# Design review of a nanobody against human ENPP4

Target, ENPP4 (UniProt Q9Y6X5): LPPKLLLVSFDGFRADYLKNYEFPHLQNFIKEGVLVEHVKNVFITKTFPNHYSIVTGLYEESHGIVANSMYDAVTKKHFSDSNDKDPFWWNEAVPIWVTNQLQENRSSAAAMWPGTDVPIHDTISSYFMNYNSSVSFEERLNNITMWLNNSNPPVTFATLYWEEPDASGHKYGPEDKENMSRVLKKIDDLIGDLVQRLKMLGLWENLNVIITSDHGMTQCSQDRLINLDSCIDHSYYTLIDLSPVAAILPKINRTEVYNKLKNCSPHMNVYLKEDIPNRFYYQHNDRIQPIILVADEGWTIVLNESSQKLGDHGYDNSLPSMHPFLAAHGPAFHKGYKHSTINIVDIYPMMCHILGLKPHPNNGTFGHTKCLLVDQWCI

Starting nanobody: EVQLVESGGGVVQPGRSLRLSCAASGFTVSSNWMGWVRQAPGKGLEWIGDIYSGGSRFYNPSLKSLVTISRDDSTNTLYLQMNSLRAEDTAIYYCATGKDYYSYAFDIWGKGTLVTVSS

Predicted starting complex, target first:
């Protein structure tokens, strides 16, 4: 039988939630599989870029999804979470579901993973859901398991995406123990349902399952605002994205805009594109704007004096609060093994290995994940 | 001791609705998956649907538009709502669960409740 893989993301699941809250179902999943305690994600630590990095193994500058809000100056196209369907944005890379779909006698399926309802290189998974945040987890689970169980050619790669705990992390902040405990308990219950459904359908023994996330979450406060309007007039620039990484397209001389911004706040770094730190791998794409502003952890860039967010992400990817985890179970994985850290781009070549796919050129290192796999020597 | 007791069966006219109850004791209805199964006269067992501990529900595709499974943790009760009943829905209706969370077989059954759909 061909190897099968289900990749699951719970958006905004910060790595240290595992230590700070109770997860009986997830802990049982981990006990019989593997855990990577920290996944170092890509900068900027936002949803669309990191989900695409998982499935392409590429840094954002290479795969072209450089933020949740983007502008392309040549085509004059705009990208946002409500305007994300143009293949133009996605075609700078080949995600694993496309590579898998194109294999003889295989297909791919997707339940809401970012980009899976877009034809990329004229290819879309044989089974997919159009994105709709109102669709329940149980409906997403029912569709993905039905497709894994009853498809010809067989579905060998499937994705499943859920918006929590990200949505609640923004609403309450990660420091709200009462609300986050309730939210995380519900997520653990859903993980339990996932595992139980796979067992009931007879899929569990021969399916590899990865449960991961795109980023974490940090606490915000009305006491930590950076008021951009107090530093620069709106007429001098076009705002492409605001917080915590602002993307600034100057309308006047770039140096003049930079000079107005550079001393705006001691809690914000202002970079000309060529001066963005090399460790971010966030420079070599036309979708990255000429000036970016990077707020310190927990600070919010605003145009007025208020913000409704109590938690946010997008900050420097060296921050532990921005890191998710990875857990996995299945025939390809060891049982009861814990690993401290991998890079999020390392997930792609590992998945290609499990599926017997030739990876496209990427930024991942297979050696970083080989200790998770039963068919590899871990030295 | 784990027990499941169904109720709410009886004679009902075609086209009407009926709600069956399954009172559980010896465990919490949300601590395990639970399901409904029926057996029409002279027929084999037919799976209706399940509800999992996390609340996810799964149904027999042929019955999906006609039934709804729910539970109430405060009364420790599982429900089956059936709509637009037809003569072929005449059956003994059982609730069932596994012996523990990791079981995927119906190990523990109620006594059943008879539903007769007749004009």

The site was a helical surface centred on target residues K185 to M200, flanked by H25 and N28 on one side and E138, L141 and N142 on the other. The nanobody's CDR2 hydrogen-bonded to target D193 and formed a salt bridge with E138, while aromatic residues from CDR1 and CDR3 covered the area around target Q196 and M200.

All structures and effects on binding came from computational prediction, and none was measured. Numbering is sequential along each chain, with no antibody scheme. Each mutant was built on and compared with the baseline, the best design at that point.

1. The first mutant changed G to T at position 98 and Y to L at position 104, both in CDR3. G98 had no stable contact, while Y104 lay against target K199 and M200. Against the baseline, the mutant was predicted to bind more weakly. It had no reliable pose, so contacts could not show which substitution was responsible.

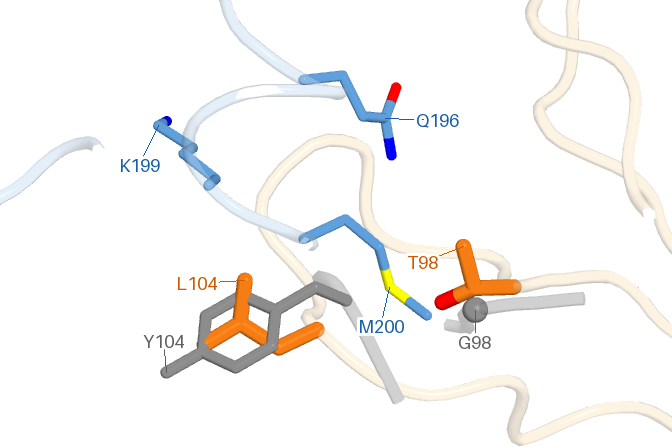
Y to L at position 104 and G to T at position 98 with target Q196, K199 and M200, showing old side chains in gray, new ones in orange and target residues in blue. These views use one predicted model apiece and draw its polar contacts as dashes; the text follows the consensus of the predictions, so the two can differ.

2. This mutant changed Y to F at positions 101 and 104, and A to G at position 105. Y101 had touched target H25 and G192, hydrogen-bonding to the latter's backbone; Y104 had met K199 and M200, and A105 had no regular partner. The result was a looser predicted binder that could not be placed with confidence. Losing the Y101 hydroxyl may have mattered, as may the added flexibility of glycine.

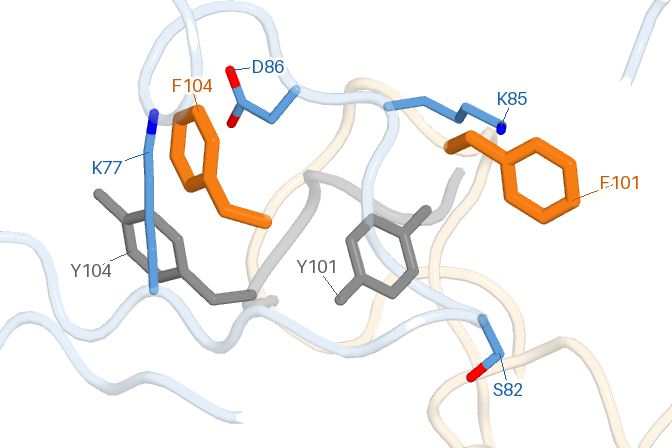
Y to F at positions 101 and 104, with the old binder overlaid on the new pose and target K77, S82, K85 and D86 drawn.

3. Here Y to L at position 104 stood alone, replacing the ring beside target K199 and M200. It made essentially no difference to predicted binding, and the starting design remained the baseline. Leucine kept both contacts, suggesting that a ring was unnecessary. This implicated T98, alone or in combination, in the first mutant's loss.

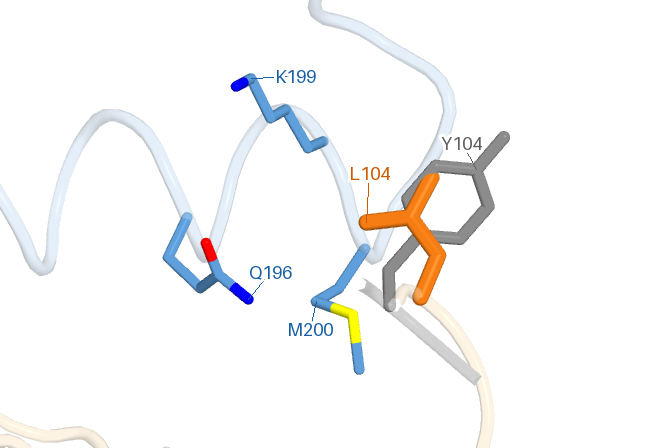
Y to L at position 104, with target Q196, K199 and M200.

4. Three loops changed: W to F at position 33, S to Y at position 53 and Y to E at position 102. W33 had rested on target Q196 and M200, S53 had grazed H25 and D193, and Y102 had contacted N28. Compared with the baseline, this mutant was predicted to bind far more tightly, and it was carried forward. Y53 spread across target H25, D189, G192 and Q196, hydrogen-bonding to Q196 and, through its backbone, to D193. F33 kept the old contacts, E102 only brushed target K199, and binder Y101 took over N28. Tyrosine filling space that serine had left empty was the likeliest explanation, although that substitution was never isolated.

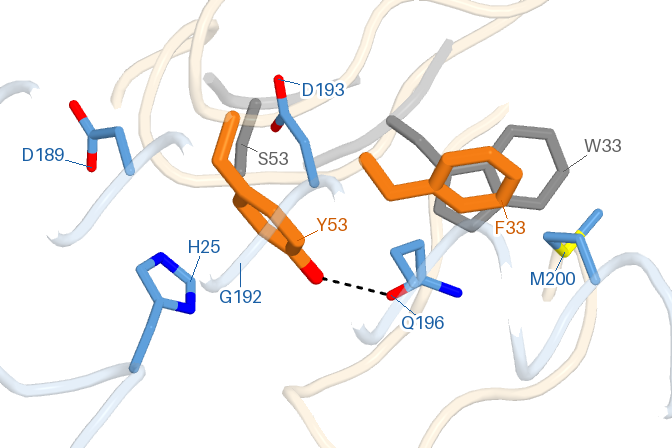
S to Y at position 53 and W to F at position 33, with target H25, D189, G192, D193, Q196 and M200.

5. The substitutions were Y to L at position 52 and Y to D at position 104. Y52 had lain against target D193, Q196 and R197; Y104 by now touched K199 and W204 and hydrogen-bonded to E205. The modelled binder was probably looser than the baseline and was set aside. L52 traded target R197 for M200, and D104 kept only K199. Some contacts formed elsewhere, but binder Y53 and S103 lost their hydrogen bonds to target Q196, which may have outweighed them.

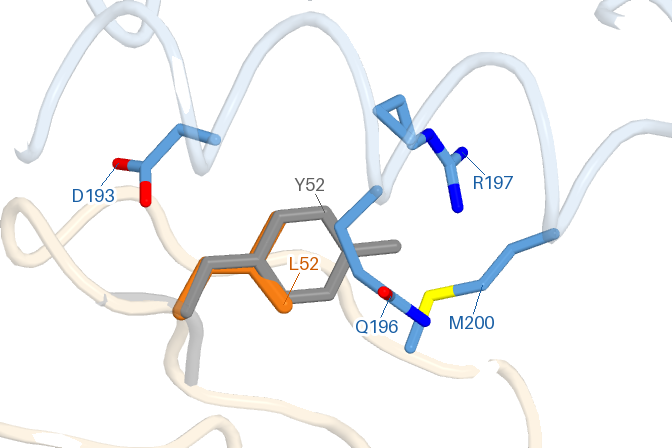
Y to L at position 52, with target D193, Q196, R197 and M200.

6. This mutant paired Y to I at position 52 with S to E at position 103. Y52 had covered target D193, Q196 and R197, and the S103 backbone had bonded to Q196. The pair made predicted binding far worse, and no dependable pose emerged. Branched isoleucine may have been a poor replacement for a flat ring, though the new charge could also have contributed.

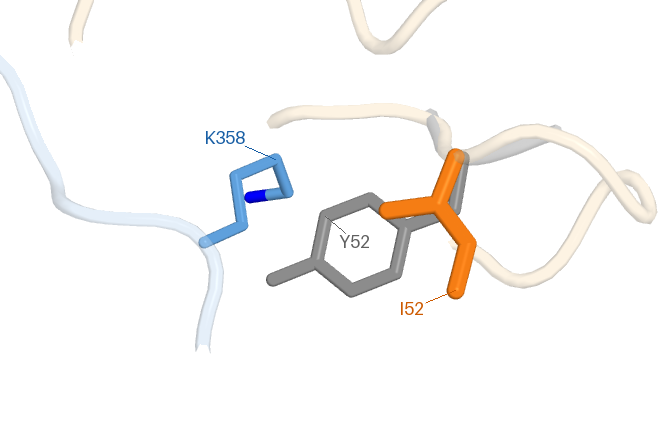
Y to I at position 52, with the old binder overlaid on the new pose and target K358 drawn.

7. Next came F to W at position 33, T to K at position 97 and Y to I at position 104. F33 had contacted target Q196 and M200, T97 nothing consistently, and Y104 had reached K199, W204 and E205. Against the baseline, the mutant was predicted to bind more tightly, and it became the new baseline. W33 kept the same partners, K97 found none, and I104 settled on target K199 and M200. Better hydrophobic coverage of M200 by W33 and I104 together was a plausible reason.

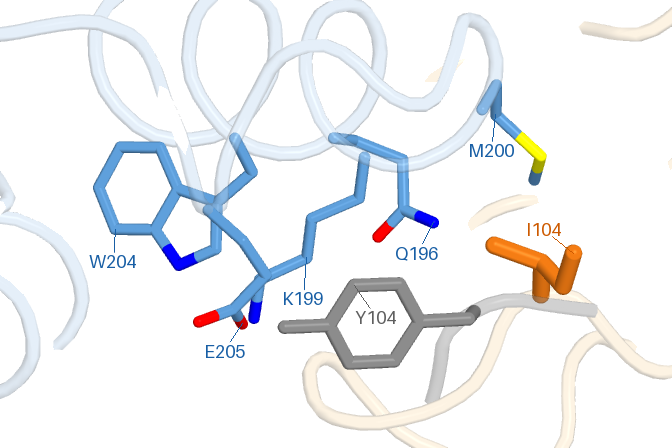
Y to I at position 104, with target Q196, K199, M200, W204 and E205.

8. The changes were G to S at position 35 in CDR1 and I to L at position 104. G35 had no lasting contact, while I104 had touched target K199 and M200. The result was predicted to be probably a looser binder, and the baseline stayed. S35 remained off the target and L104 kept both partners, so the contacts did not explain the difference.

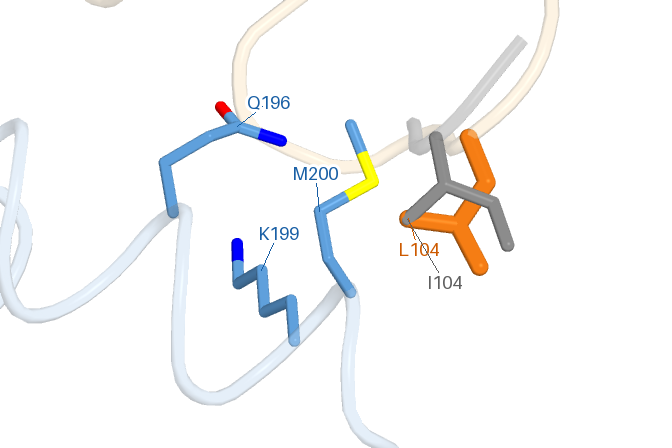
I to L at position 104, with target Q196, K199 and M200.

9. G to S at position 35 was now combined with G to R at position 55. Only G55 had engaged the target, through a backbone hydrogen bond to D193. The substitutions probably worsened predicted binding and were dropped. The pose shifted, and R55 merely skimmed target E138 and D193. Binder Y53 also lost its bond to target Q196, and R57 its packing against E138. The CDR2 turn may have needed glycine's backbone freedom, although S35 appeared in both this mutant and the previous one.

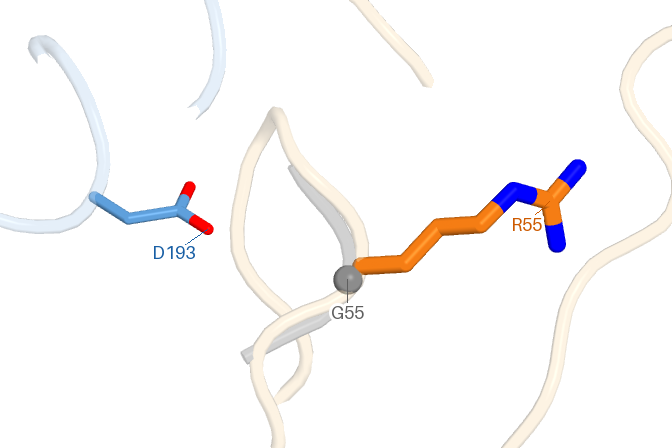
G to R at position 55, with target D193.

10. This mutant changed S to D at position 31, E to Q at position 102, I to R at position 104 and I to H at position 108. S31 and I108 had no stable contacts; E102 had by then formed a salt bridge with target K199, and I104 lay on K199 and M200. Predicted binding was slightly tighter than the baseline's, and all four were kept. D31 formed a salt bridge with target K185, the Q102 backbone bonded to Q196, and R104 bonded to the M200 backbone. H108 stayed clear, while binder Y101 gained contacts with target Q196 and K199. The new polar interactions seemed to narrowly outweigh those given up.

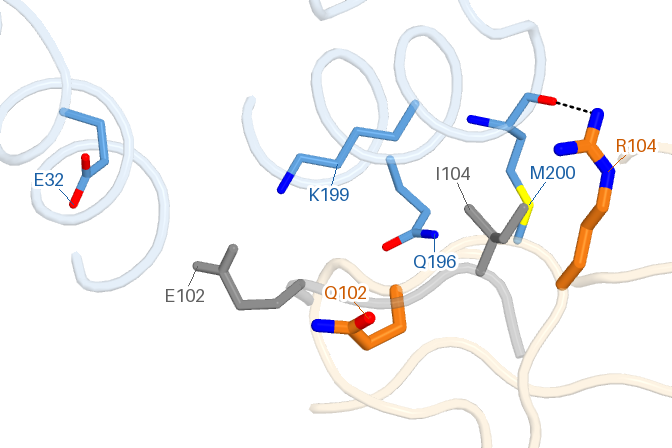
E to Q at position 102 and I to R at position 104, with target E32, Q196, K199 and M200.

11. Two reversions followed: Q to E at position 102 and R to I at position 104. The outgoing residues had hydrogen-bonded to target Q196 and M200, respectively. The result was a looser predicted binder than the baseline. I104 regained target K199 and M200, but E102 hardly reached K199. Binder Y101 lost its bond to target H25 and its contact with V195, and R57 no longer packed against E138, suggesting a less well seated interface.

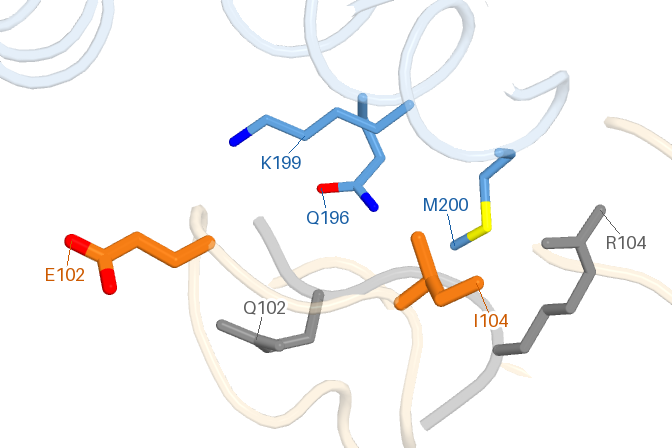
R to I at position 104 and Q to E at position 102, with target Q196, K199 and M200.

12. Both substitutions lay in CDR2: Y to W at position 52 and G to M at position 54. Y52 had touched target D193, Q196 and R197, and the G54 backbone had bonded to K186 and D193. Together they made predicted binding far worse and left no trustworthy pose. Added bulk at either position may have crowded the turn over target D193.

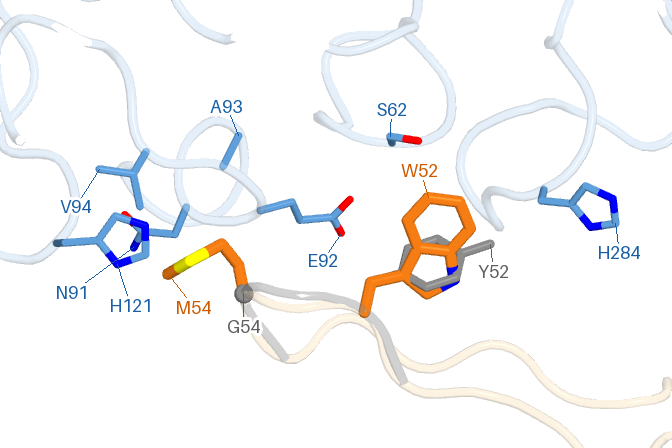
G to M at position 54 and Y to W at position 52, with the old binder overlaid on the new pose and target S62, N91 to V94, H121 and H284 drawn.

13. This mutant combined W to F at position 33, G to S at position 35 and R to I at position 104. W33 had covered target Q196 and M200, G35 had no partner, and R104 had bonded to the M200 backbone. Mutant and baseline were predicted to bind about equally, so the baseline stood. F33 kept both contacts, S35 made none, and I104 lay on target K199 and M200. Binder Q102 gained contacts with target G192 and V195, perhaps offsetting several that Y101 lost. The tolerance of I104 here pointed toward E102 as the liability in mutant 11.

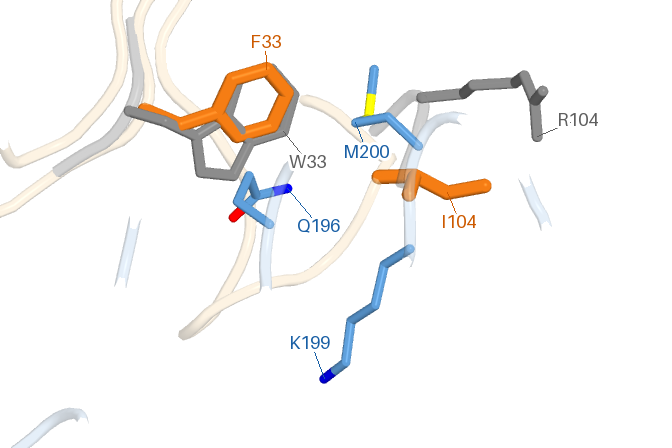
W to F at position 33 and R to I at position 104, with target Q196, K199 and M200.

14. W to F at position 33 was paired with Q to E at position 102. W33 had contacted target Q196 and M200, and the Q102 backbone had bonded to Q196. The pair worsened predicted binding. F33 lost M200, E102 only grazed target Q196 and K199, and binder Y101 exchanged its hydrogen bond to H25 for one to N28. Read with mutants 11 and 13, this suggested that glutamine seated the loop better than glutamate, although glutamate had been compatible with the large gain in mutant 4.

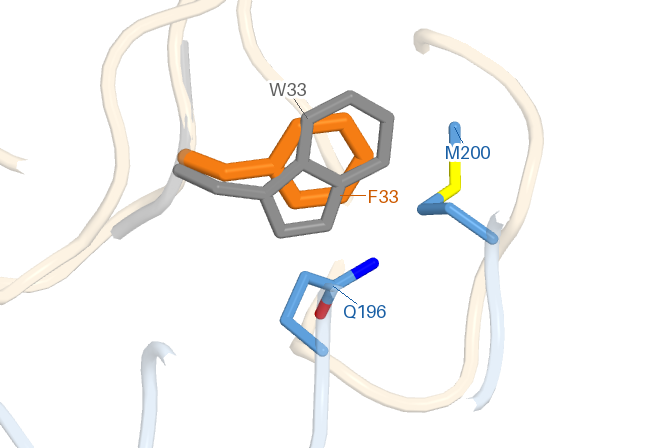
W to F at position 33, with target Q196 and M200.

The best design was mutant 10: EVQLVESGGGVVQPGRSLRLSCAASGFTVSDNWMGWVRQAPGKGLEWIGDIYYGGSRFYNPSLKSLVTISRDDSTNTLYLQMNSLRAEDTAIYYCAKGKDYQSRAFDHWGKGTLVTVSS

It differed from the start by D31, Y53, K97, Q102, R104 and H108. It was predicted to bind far better than the starting nanobody, with moderate confidence in the modelled interface.

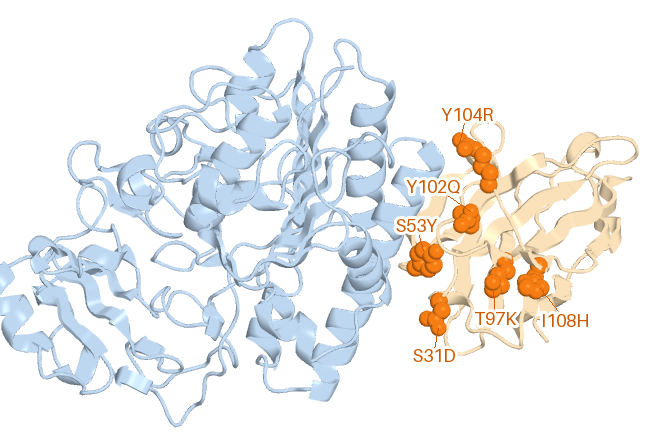
The final complex, with the target in pale blue, the binder in pale orange and side chains that differ from the start as orange spheres.

Overall, the predictions favored a compact CDR2 turn over target D193, with tyrosines at binder positions 52 and 53 and glycines at 54 and 55. Binder S56, R57 and F58 extended the interface toward target E138, L141 and N142, but were never varied. In CDR3, the preferred designs kept Y101 against target H25 and Q196, and neutral glutamine appeared better than glutamate at position 102.

Near target M200, position 33 accepted tryptophan or phenylalanine, and position 104 accepted tyrosine, leucine, isoleucine or arginine, depending on the accompanying substitutions. Aspartate at position 31 offered a salt bridge to target K185, though its separate value was untested. The predictions argued against replacing binder Y52, enlarging G54, G55 or G98, or removing the Y101 hydroxyl, with each caution resting on mutants that carried more than one substitution.